Researcher: The target is a DUF3173 family protein from Streptococcaceae.

Target sequence: MIILVDKNDLMQLTGYSKTQSQNLIRRAKEKLVLEGLDWYKNKAIGRVPILAVEEILGYPIRNDTIEDVEKVG

Starting nanobody, numbered sequentially along the chain: EVQLVESGGGLVQPGGSLRLSCAASGRPSNTYLMGWYRQAPGKGRELVAGISSGLGRTGYADSVKGRFTISRDNAKNTLYLQMNSLRPEDTAVYYCAFNAFNPQGKDIDFLDYWGQGTLVTVSS

Computed backbone of the complex, before any changes:
Amino acid sequence: MIILVDKNDLMQLTGYSKTQSQNLIRRAKEKLVLEGLDWYKNKAIGRVPILAVEEILGYPIRNDTIEDVEKVG
Amino acid sequence: EVQLVESGGGLVQPGGSLRLSCAASGRPSNTYLMGWYRQAPGKGRELVAGISSGLGRTGYADSVKGRFTISRDNAKNTLYLQMNSLRPEDTAVYYCAFNAFNPQGKDIDFLDYWGQGTLVTVSS
């Protein structure tokens, strides 16, 4: 299953600012286009696979449990 | 401090080949992309080829697939771009870049390191 995230999801998952989260989305899209996923050239697309973001950050941010808690339980 | 120095640019006829090199004095932690960008006159800078961190996946812009090959030599901290079957539209200043993410305990920051660029001119 591919989990998609937008800037608001990233703010929630990481605690990063709106600007930093928008920058993450932009950089993830650029990386995905380089890797052959040309639909991410579309400026209107605001969601990216969470894995692409994790590859930029160098660590996981996804909680495999679907809950509103900040800690892994 | 990371410094990137490109070399290998020049004038070449269409159909010719060039090999660009990018020597790095170091490698920032958390580099997620090492790549080559180019900027043609009157146009924006575009990502041409890159190596993603982790599994080392390589990717190419559609315009260069099958003609350009990116590679790296980690022992020499050097990134290469082999450019074959060059066309006039490949004429541009080519920049080496390392894109890094600084995840320190304060506000995050992206650290983009750039070389000075090397000119490639493809002309008959």

Modeller: All structures and binding effects here are computed predictions, not measurements.

Researcher: What do S52A and G59N, both in the nanobody's CDR2, do together?

Modeller: They leave the score about level. One removes a hydroxyl and the other adds a small amide, but neither version of the binder is placed reliably on the target, so there are no contacts to compare. The starting design remains the running best.

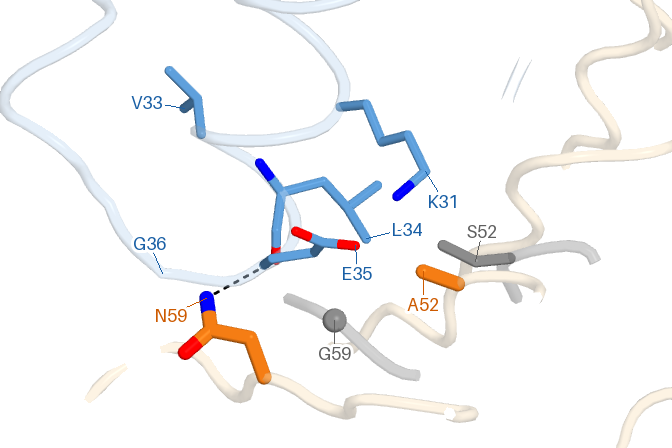
G59N and S52A are shown with target Lys31, Leu34 and Glu35, with old side chains gray, new ones orange and target residues blue. Throughout, dashed lines are the polar contacts of just the one model drawn; the text counts only contacts that most of the models share.

Researcher: What about N99G and P103V in CDR3?

Modeller: This candidate also roughly ties with the start and is not kept. Adding a glycine and removing a proline could loosen the loop, but how it meets the target remains uncertain.

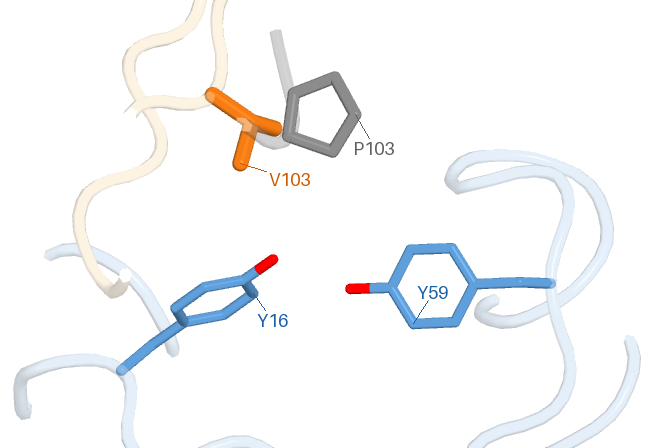
P103V is shown with target Tyr16 and Tyr59.

Researcher: Suppose all three loops change, with Y32V in CDR1, S53D and G59Y in CDR2, and F110L in CDR3?

Modeller: That combination is expected to hurt, so it is dropped. Two aromatic rings become aliphatic groups, while CDR2 gains a negative charge and a ring. Without a dependable pose, no contact explains the decline, and no single mutation can be blamed.

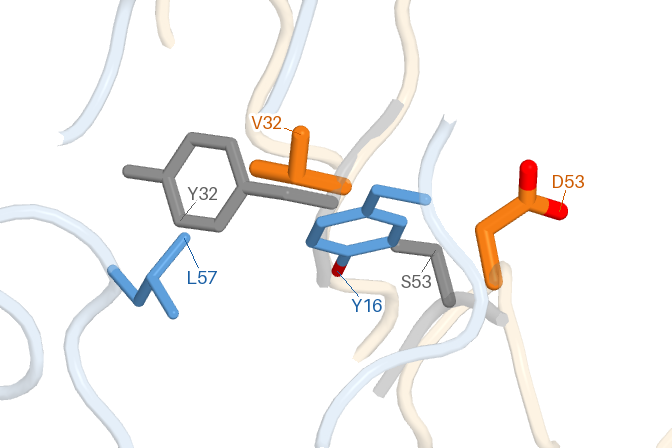
Y32V and S53D appear with target Tyr16 and Leu57, with the old binder laid onto the new pose.

Researcher: And Y32T, G59D, F101Q and I108V?

Modeller: The candidate is inferior to the start by the score. Polar side chains replace the rings at binder positions 32 and 101, position 59 turns acidic, and position 108 in CDR3 shrinks. Losing hydrophobic surface may matter, though the structures are too uncertain to show it.

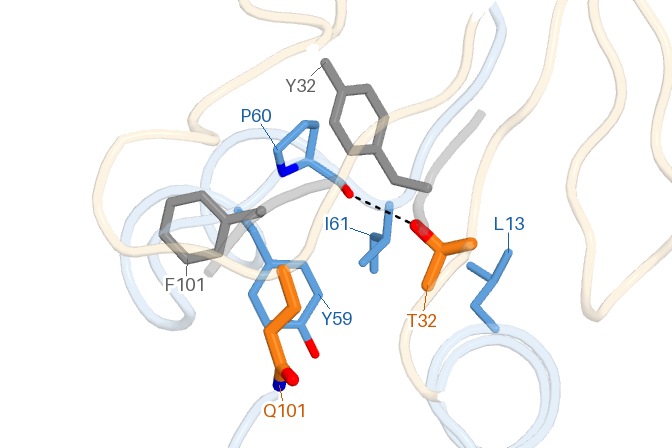
Y32T and F101Q appear with target Leu13, Tyr59 and Ile61, with the old binder laid onto the new pose.

Researcher: How do the same positions fare as Y32R, G59W, F101L and I108Q?

Modeller: These too are expected to hurt, and the start stays the running best. Charge, bulk and polarity all change at once, and the binder still has no settled placement from which to read a cause.

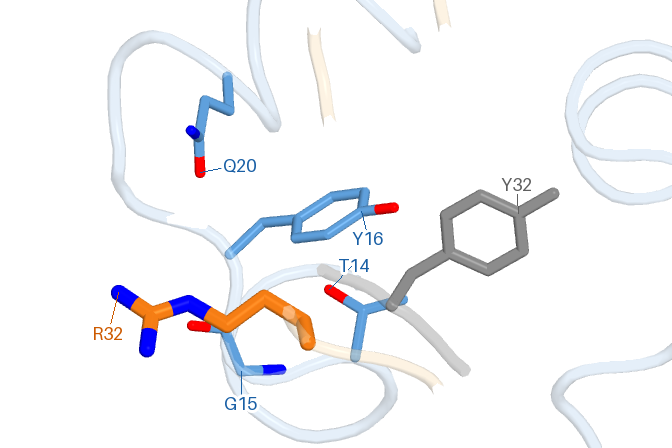
Y32R appears with target Thr14, Tyr16 and Gln20, with the old binder laid onto the new pose.

Researcher: What happens with two threonines, G59T and D107T?

Modeller: Essentially nothing changes by the score, and neither is carried forward. CDR2 gains a branched side chain and CDR3 loses a negative charge, with the binding mode still unresolved.

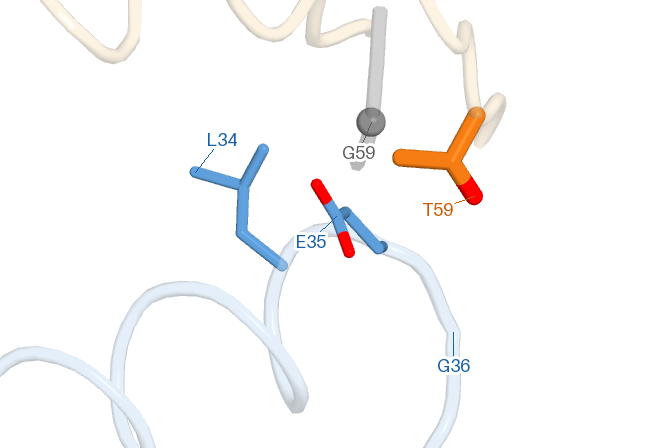
G59T is shown with target Leu34, Glu35 and Gly36.

Researcher: What does R57N do alone in CDR2?

Modeller: It is expected to be about neutral, so the binder keeps Arg57. A long cation becomes a short amide, but a tie between two uncertain complexes says little about what that charge could do in a defined interface.

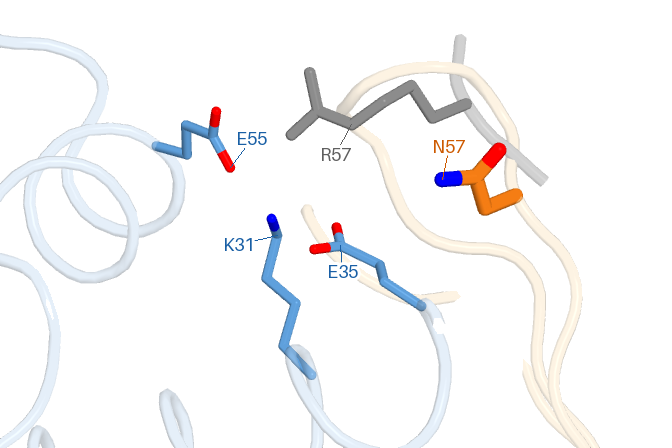
R57N is shown with target Lys31, Glu35 and Glu55.

Researcher: And Y32R by itself?

Modeller: By the score it is inferior, and it is discarded. There are no trustworthy contacts to consult, but this time the mutation is isolated: binder position 32 does better with tyrosine's ring than with a flexible, positively charged chain.

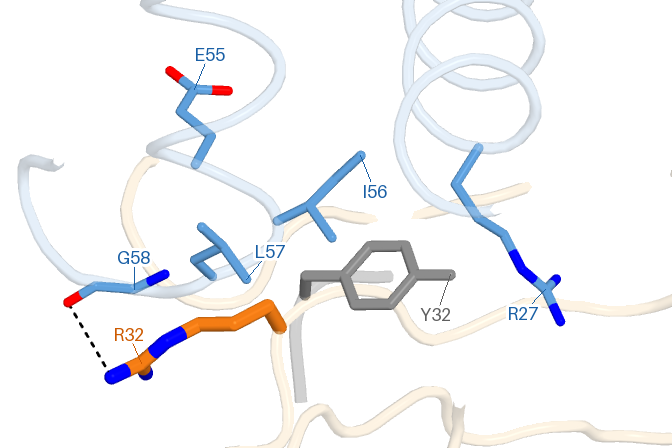
Y32R is shown with target Arg27, Glu55 and Ile56.

Researcher: What about K106G in CDR3?

Modeller: It is expected to help, and this candidate becomes the running best. The binder now takes a well-defined pose, in which the backbone of its Gly106 hydrogen-bonds to target Gln20. Glycine may let the loop bend suitably, or removing lysine may relieve unwelcome bulk or charge. The earlier pose is too uncertain to distinguish these explanations.

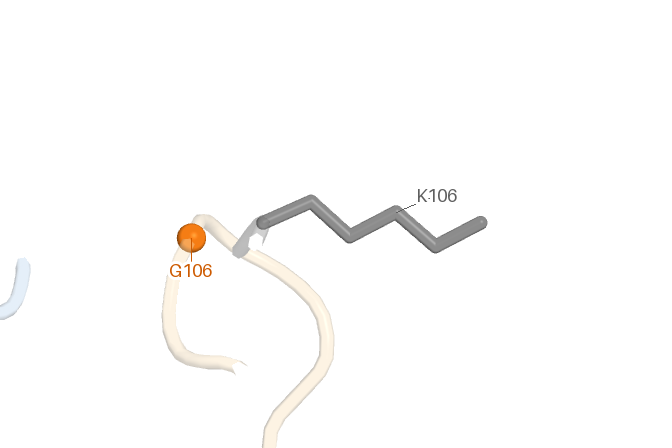
The K106G site is shown, with no target residue near enough to be drawn.

Researcher: On that background, what do Y32R and R57M do?

Modeller: The pair is far inferior by the score and is dropped. In the running best, binder Tyr32 hydrogen-bonds to target Arg27 and rests against target Ile56. Binder Arg57 forms salt bridges with target Glu35 and Glu55, despite the target's like-charged Lys31 nearby. With the mutations, the pose becomes unreliable. Plausibly the new arginine repels target Arg27 while methionine forfeits the salt bridges, though their shares cannot be separated.

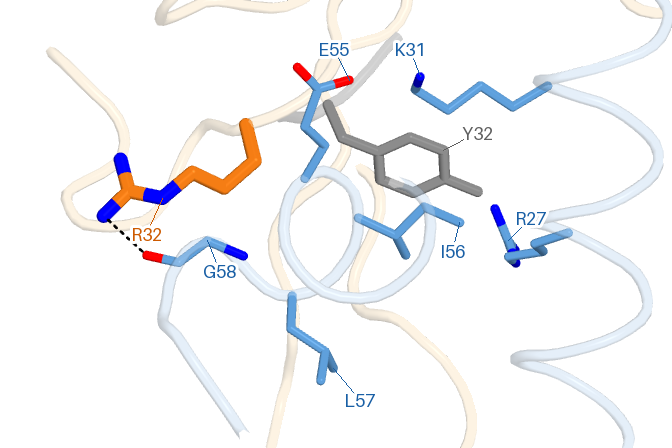
Y32R is shown with target Arg27, Lys31, Glu55 and Ile56.

Researcher: How about S29Y and L33I in CDR1?

Modeller: Together they are superior by the score, and both join the running best. Binder position 29 has no consistent target contact before or after. Binder Leu33 touches target Leu34, whereas the beta-branched Ile33 also reaches target Lys31, whose long aliphatic stem offers hydrophobic surface.

Elsewhere, binder Asn30 gains hydrogen bonds to the target backbone at Glu55 and Ile56, and binder Ser52 meets target Lys31. A backbone hydrogen bond between binder Tyr60 and target Leu34 disappears. A better overall fit seems likely, but neither mutation earns the credit alone.

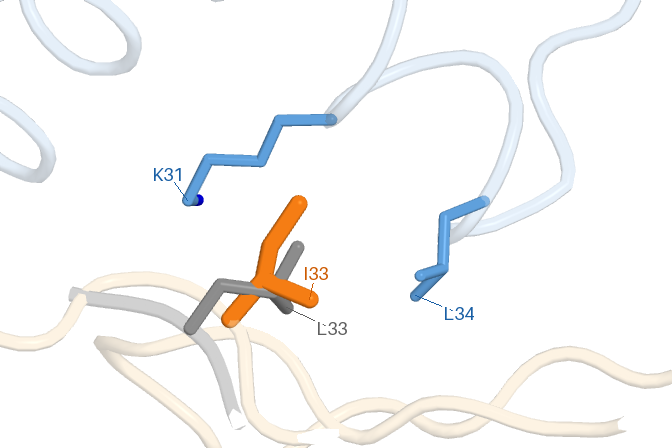
L33I is shown with target Lys31 and Leu34.

Researcher: What does F101V do in CDR3?

Modeller: This mutation is expected to help and is carried forward. Binder Phe101 lies against target Tyr16, Ile56 and Leu57, and valine keeps only the Ile56 and Leu57 contacts. Meanwhile the backbone of binder Ile108 gains a hydrogen bond to target Gln20. A smaller hydrophobic group may let the loop settle while still covering the aliphatic patch.

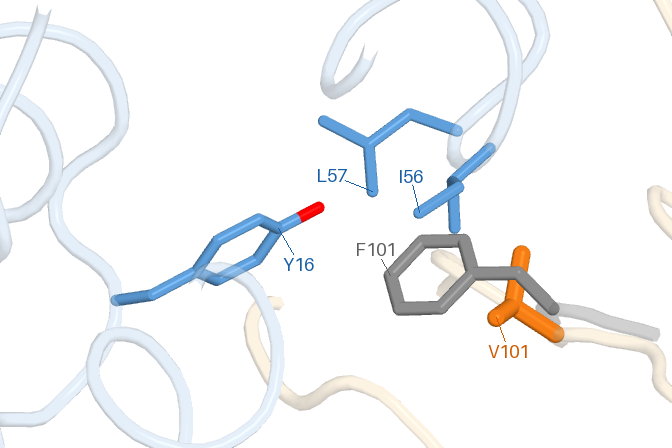
F101V is shown with target Tyr16, Ile56 and Leu57.

Researcher: And S52T in CDR2 with N102R in CDR3?

Modeller: The candidate is superior by the score and takes over as the running best. Like serine, binder Thr52 contacts target Lys31 and Glu35 and hydrogen-bonds to that glutamate. With its extra methyl group, it also meets target Leu34. Binder position 102 makes no lasting contact in either form. Binder Asp107 now sits against target Tyr16 and Ser17, while binder Pro103 leaves target Tyr59. Threonine offers the more direct explanation, but an indirect contribution from arginine is possible.

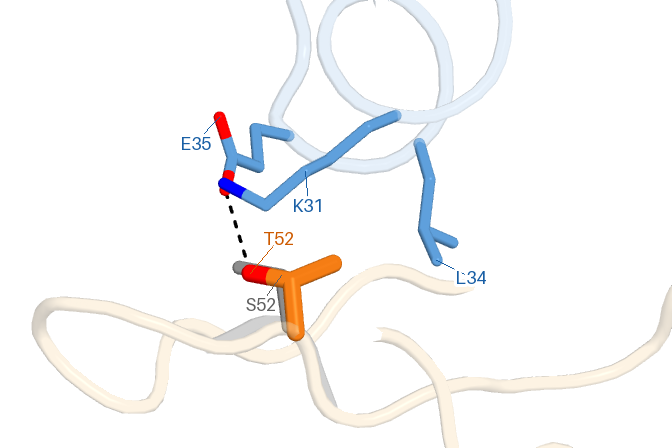
S52T is shown with target Lys31, Leu34 and Glu35.

Researcher: What if CDR1 carries a different ring, through Y32H?

Modeller: That is expected to hurt, so tyrosine stays. Histidine retains both the hydrogen bond to target Arg27 and the packing against target Arg27 and Ile56, so the local contacts do not explain the result.

The surroundings shift, however. Binder Asn30 moves its hydrogen bond from the backbone of target Ile56 to that of Leu57, and binder Ser53 loses its bond to the backbone of target Glu55. Binder Asp107 trades contact with target Tyr16 for a hydrogen bond to target Gln20, and binder Pro103 regains target Tyr59. Perhaps the smaller, more polar ring seats the binder less well.

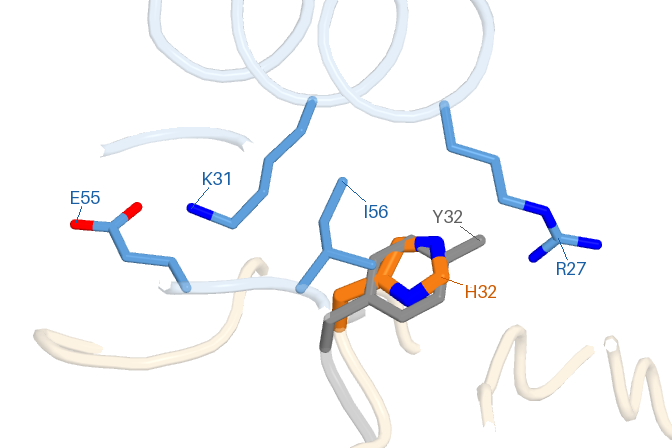
Y32H is shown with target Arg27, Lys31, Glu55 and Ile56.

Researcher: What comes of N30I, T52N, D109H and F110Q, spread across the three loops?

Modeller: They are expected to hurt badly, and none is kept. Beforehand, binder Asn30 hydrogen-bonds to the backbone of target Ile56, binder Thr52 bonds to target Glu35, and binder Asp109 only grazes target Gln20. Binder Phe110 covers Gln20, Asn23, Leu24 and Arg27 on a target helix. Afterwards there is no credible pose. Isoleucine cannot make a side-chain hydrogen bond, and glutamine lacks phenylalanine's broad nonpolar face, so several losses may add up.

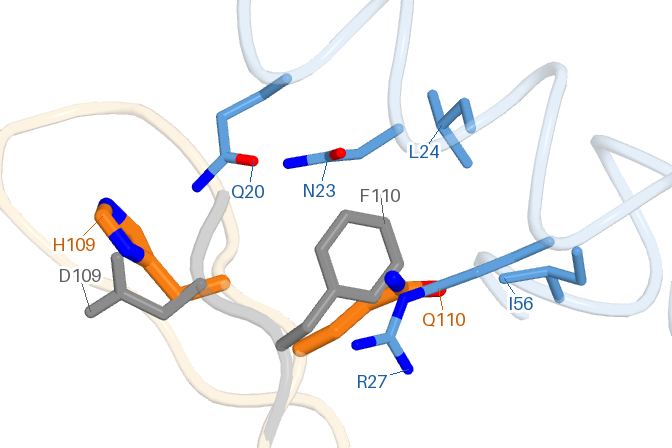
F110Q and D109H appear with target Gln20, Asn23, Leu24 and Arg27, with the variant laid onto the earlier design's pose.

Researcher: And Y29I, Y32F, G50M and F110Q?

Modeller: This set is far inferior by the score, leaving the running best unchanged. Again the binder cannot be placed with confidence. Its Tyr29 has no regular contact to lose, but Y32F removes the hydroxyl available to bond with target Arg27. G50M adds bulk where CDR2 just brushes target Leu34, and F110Q removes the ring lying on the target helix. F110Q is a suspect because it occurs in both this candidate and the previous one, although neither isolates it.

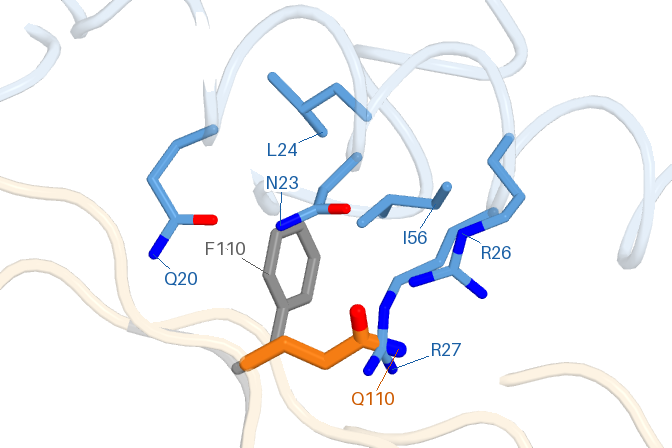
F110Q appears with target Gln20, Asn23, Leu24 and Arg27, with the variant laid onto the earlier design's pose.

Researcher: What about Y32F with the CDR2 mutations S53T, G54A and R57K?

Modeller: By the score this candidate is superior, and all four mutations enter the running best. Binder Phe32 stays against target Arg27 and Ile56 without tyrosine's hydrogen bond, suggesting that the ring matters more than the hydroxyl. Binder Thr53 gives up serine's hydrogen bonds with target Lys31 and Glu55. Binder Ala54 rests on target Glu55, which glycine hardly reaches, and binder Leu55 joins it there. Binder Lys57 contacts target Glu35, as arginine does just before this change.

In CDR3, Ile108 loses its backbone hydrogen bond to target Gln20, and Phe110 loses contact with the same residue. Added packing may outweigh the lost bonds, but the gain belongs to the group.

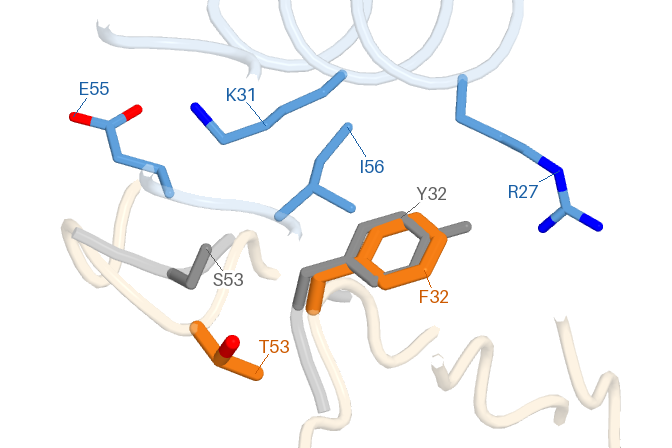
Y32F and S53T are shown with target Arg27, Lys31, Glu55 and Ile56.

Researcher: What does G59W do on its own in CDR2?

Modeller: It makes no appreciable difference to the score and is not adopted. Binder Gly59 skims target Leu34, while tryptophan makes fuller contact with it. An extra hydrophobic contact does not necessarily improve predicted binding.

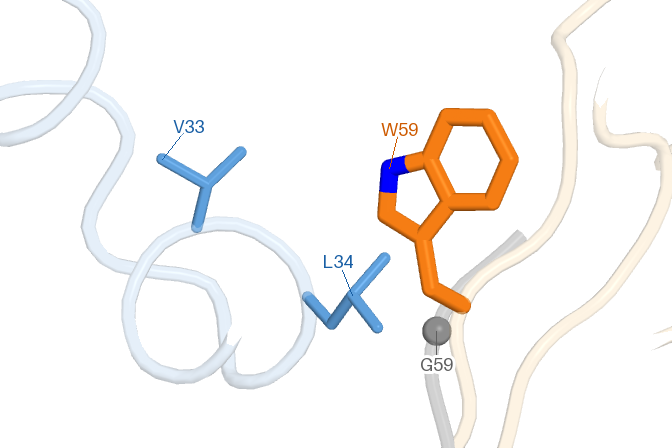
G59W is shown with target Val33 and Leu34.

Researcher: And G106R in CDR3?

Modeller: It is expected to hurt, so glycine stays. Both residues only brush target Gly15 and Tyr16, with arginine also grazing target Gln20. Binder Asp107 and Ile108 gain hydrogen bonds to that glutamine, but Asp107 loses its contact with target Tyr16 and its bond to the backbone of target Ser17. Binder Leu55 also leaves target Glu55. Since lysine likewise fares worse than glycine here, a long cationic side chain probably disturbs how the loop sits.

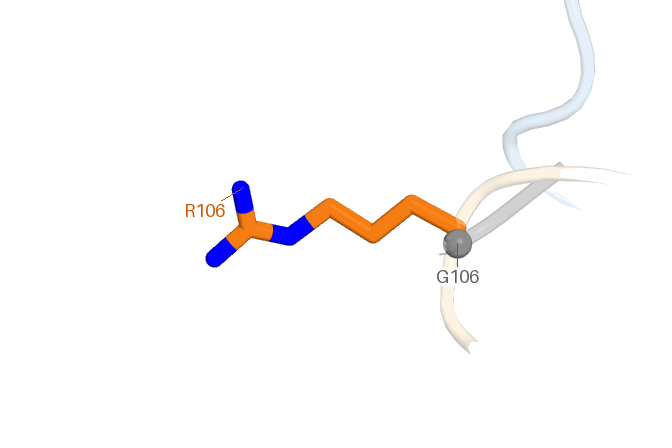
The G106R site is shown, with no target residue near enough to be drawn.

Researcher: Which design is best overall?

Modeller: It is the one carrying S29Y, Y32F, L33I, S52T, S53T, G54A, R57K, F101V, N102R and K106G. It is far superior to the start by the score, and its interface is predicted with confidence.

Final sequence: EVQLVESGGGLVQPGGSLRLSCAASGRPYNTFIMGWYRQAPGKGRELVAGITTALGKTGYADSVKGRFTISRDNAKNTLYLQMNSLRPEDTAVYYCAFNAVRPQGGDIDFLDYWGQGTLVTVSS

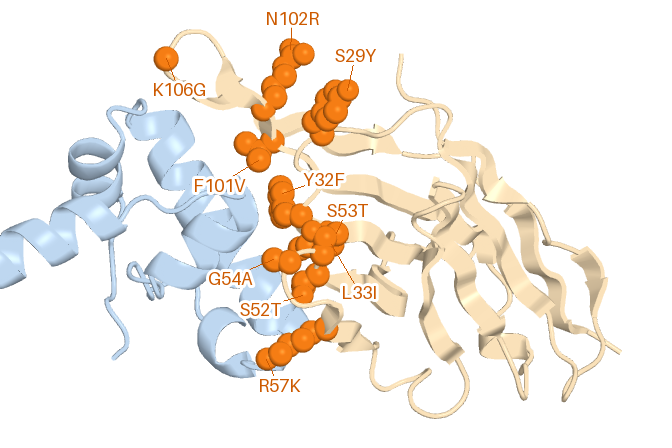
The whole final complex is shown with the target pale blue, the binder pale orange and the side chains that differ from the start as orange spheres.

Researcher: So what does this target want from a binder?

Modeller: The predictions favor nonpolar packing along its helices, supported by selected polar contacts. In CDR1, that means a phenylalanine or tyrosine ring at position 32 against target Arg27 and Ile56, and isoleucine at 33 against target Lys31 and Leu34. In CDR2, Thr52 combines packing on that same patch with a hydrogen bond to target Glu35. Binder Ala54 and Leu55 cover target Glu55, and binder Lys57 lies against target Glu35. Several of these preferences come from grouped mutations and are less certain individually.

In CDR3, single mutations support a compact valine at 101, beside target Ile56, and glycine at 106. Binder Asp107 hydrogen-bonds to target Ser17, and binder Ile108 fits among target Tyr16, Gln20, Leu24 and Leu57. Binder Phe110 covers target Asn23, Leu24 and Arg27, and binder Asp112, which is never varied, forms a salt bridge with that arginine.

The predictions disfavor arginine or histidine at binder position 32, lysine or arginine at 106, and the bulkier phenylalanine at 101. More tentatively, they argue against replacing the ring at 110 with a polar side chain, and they show no benefit from adding tryptophan's bulk at 59.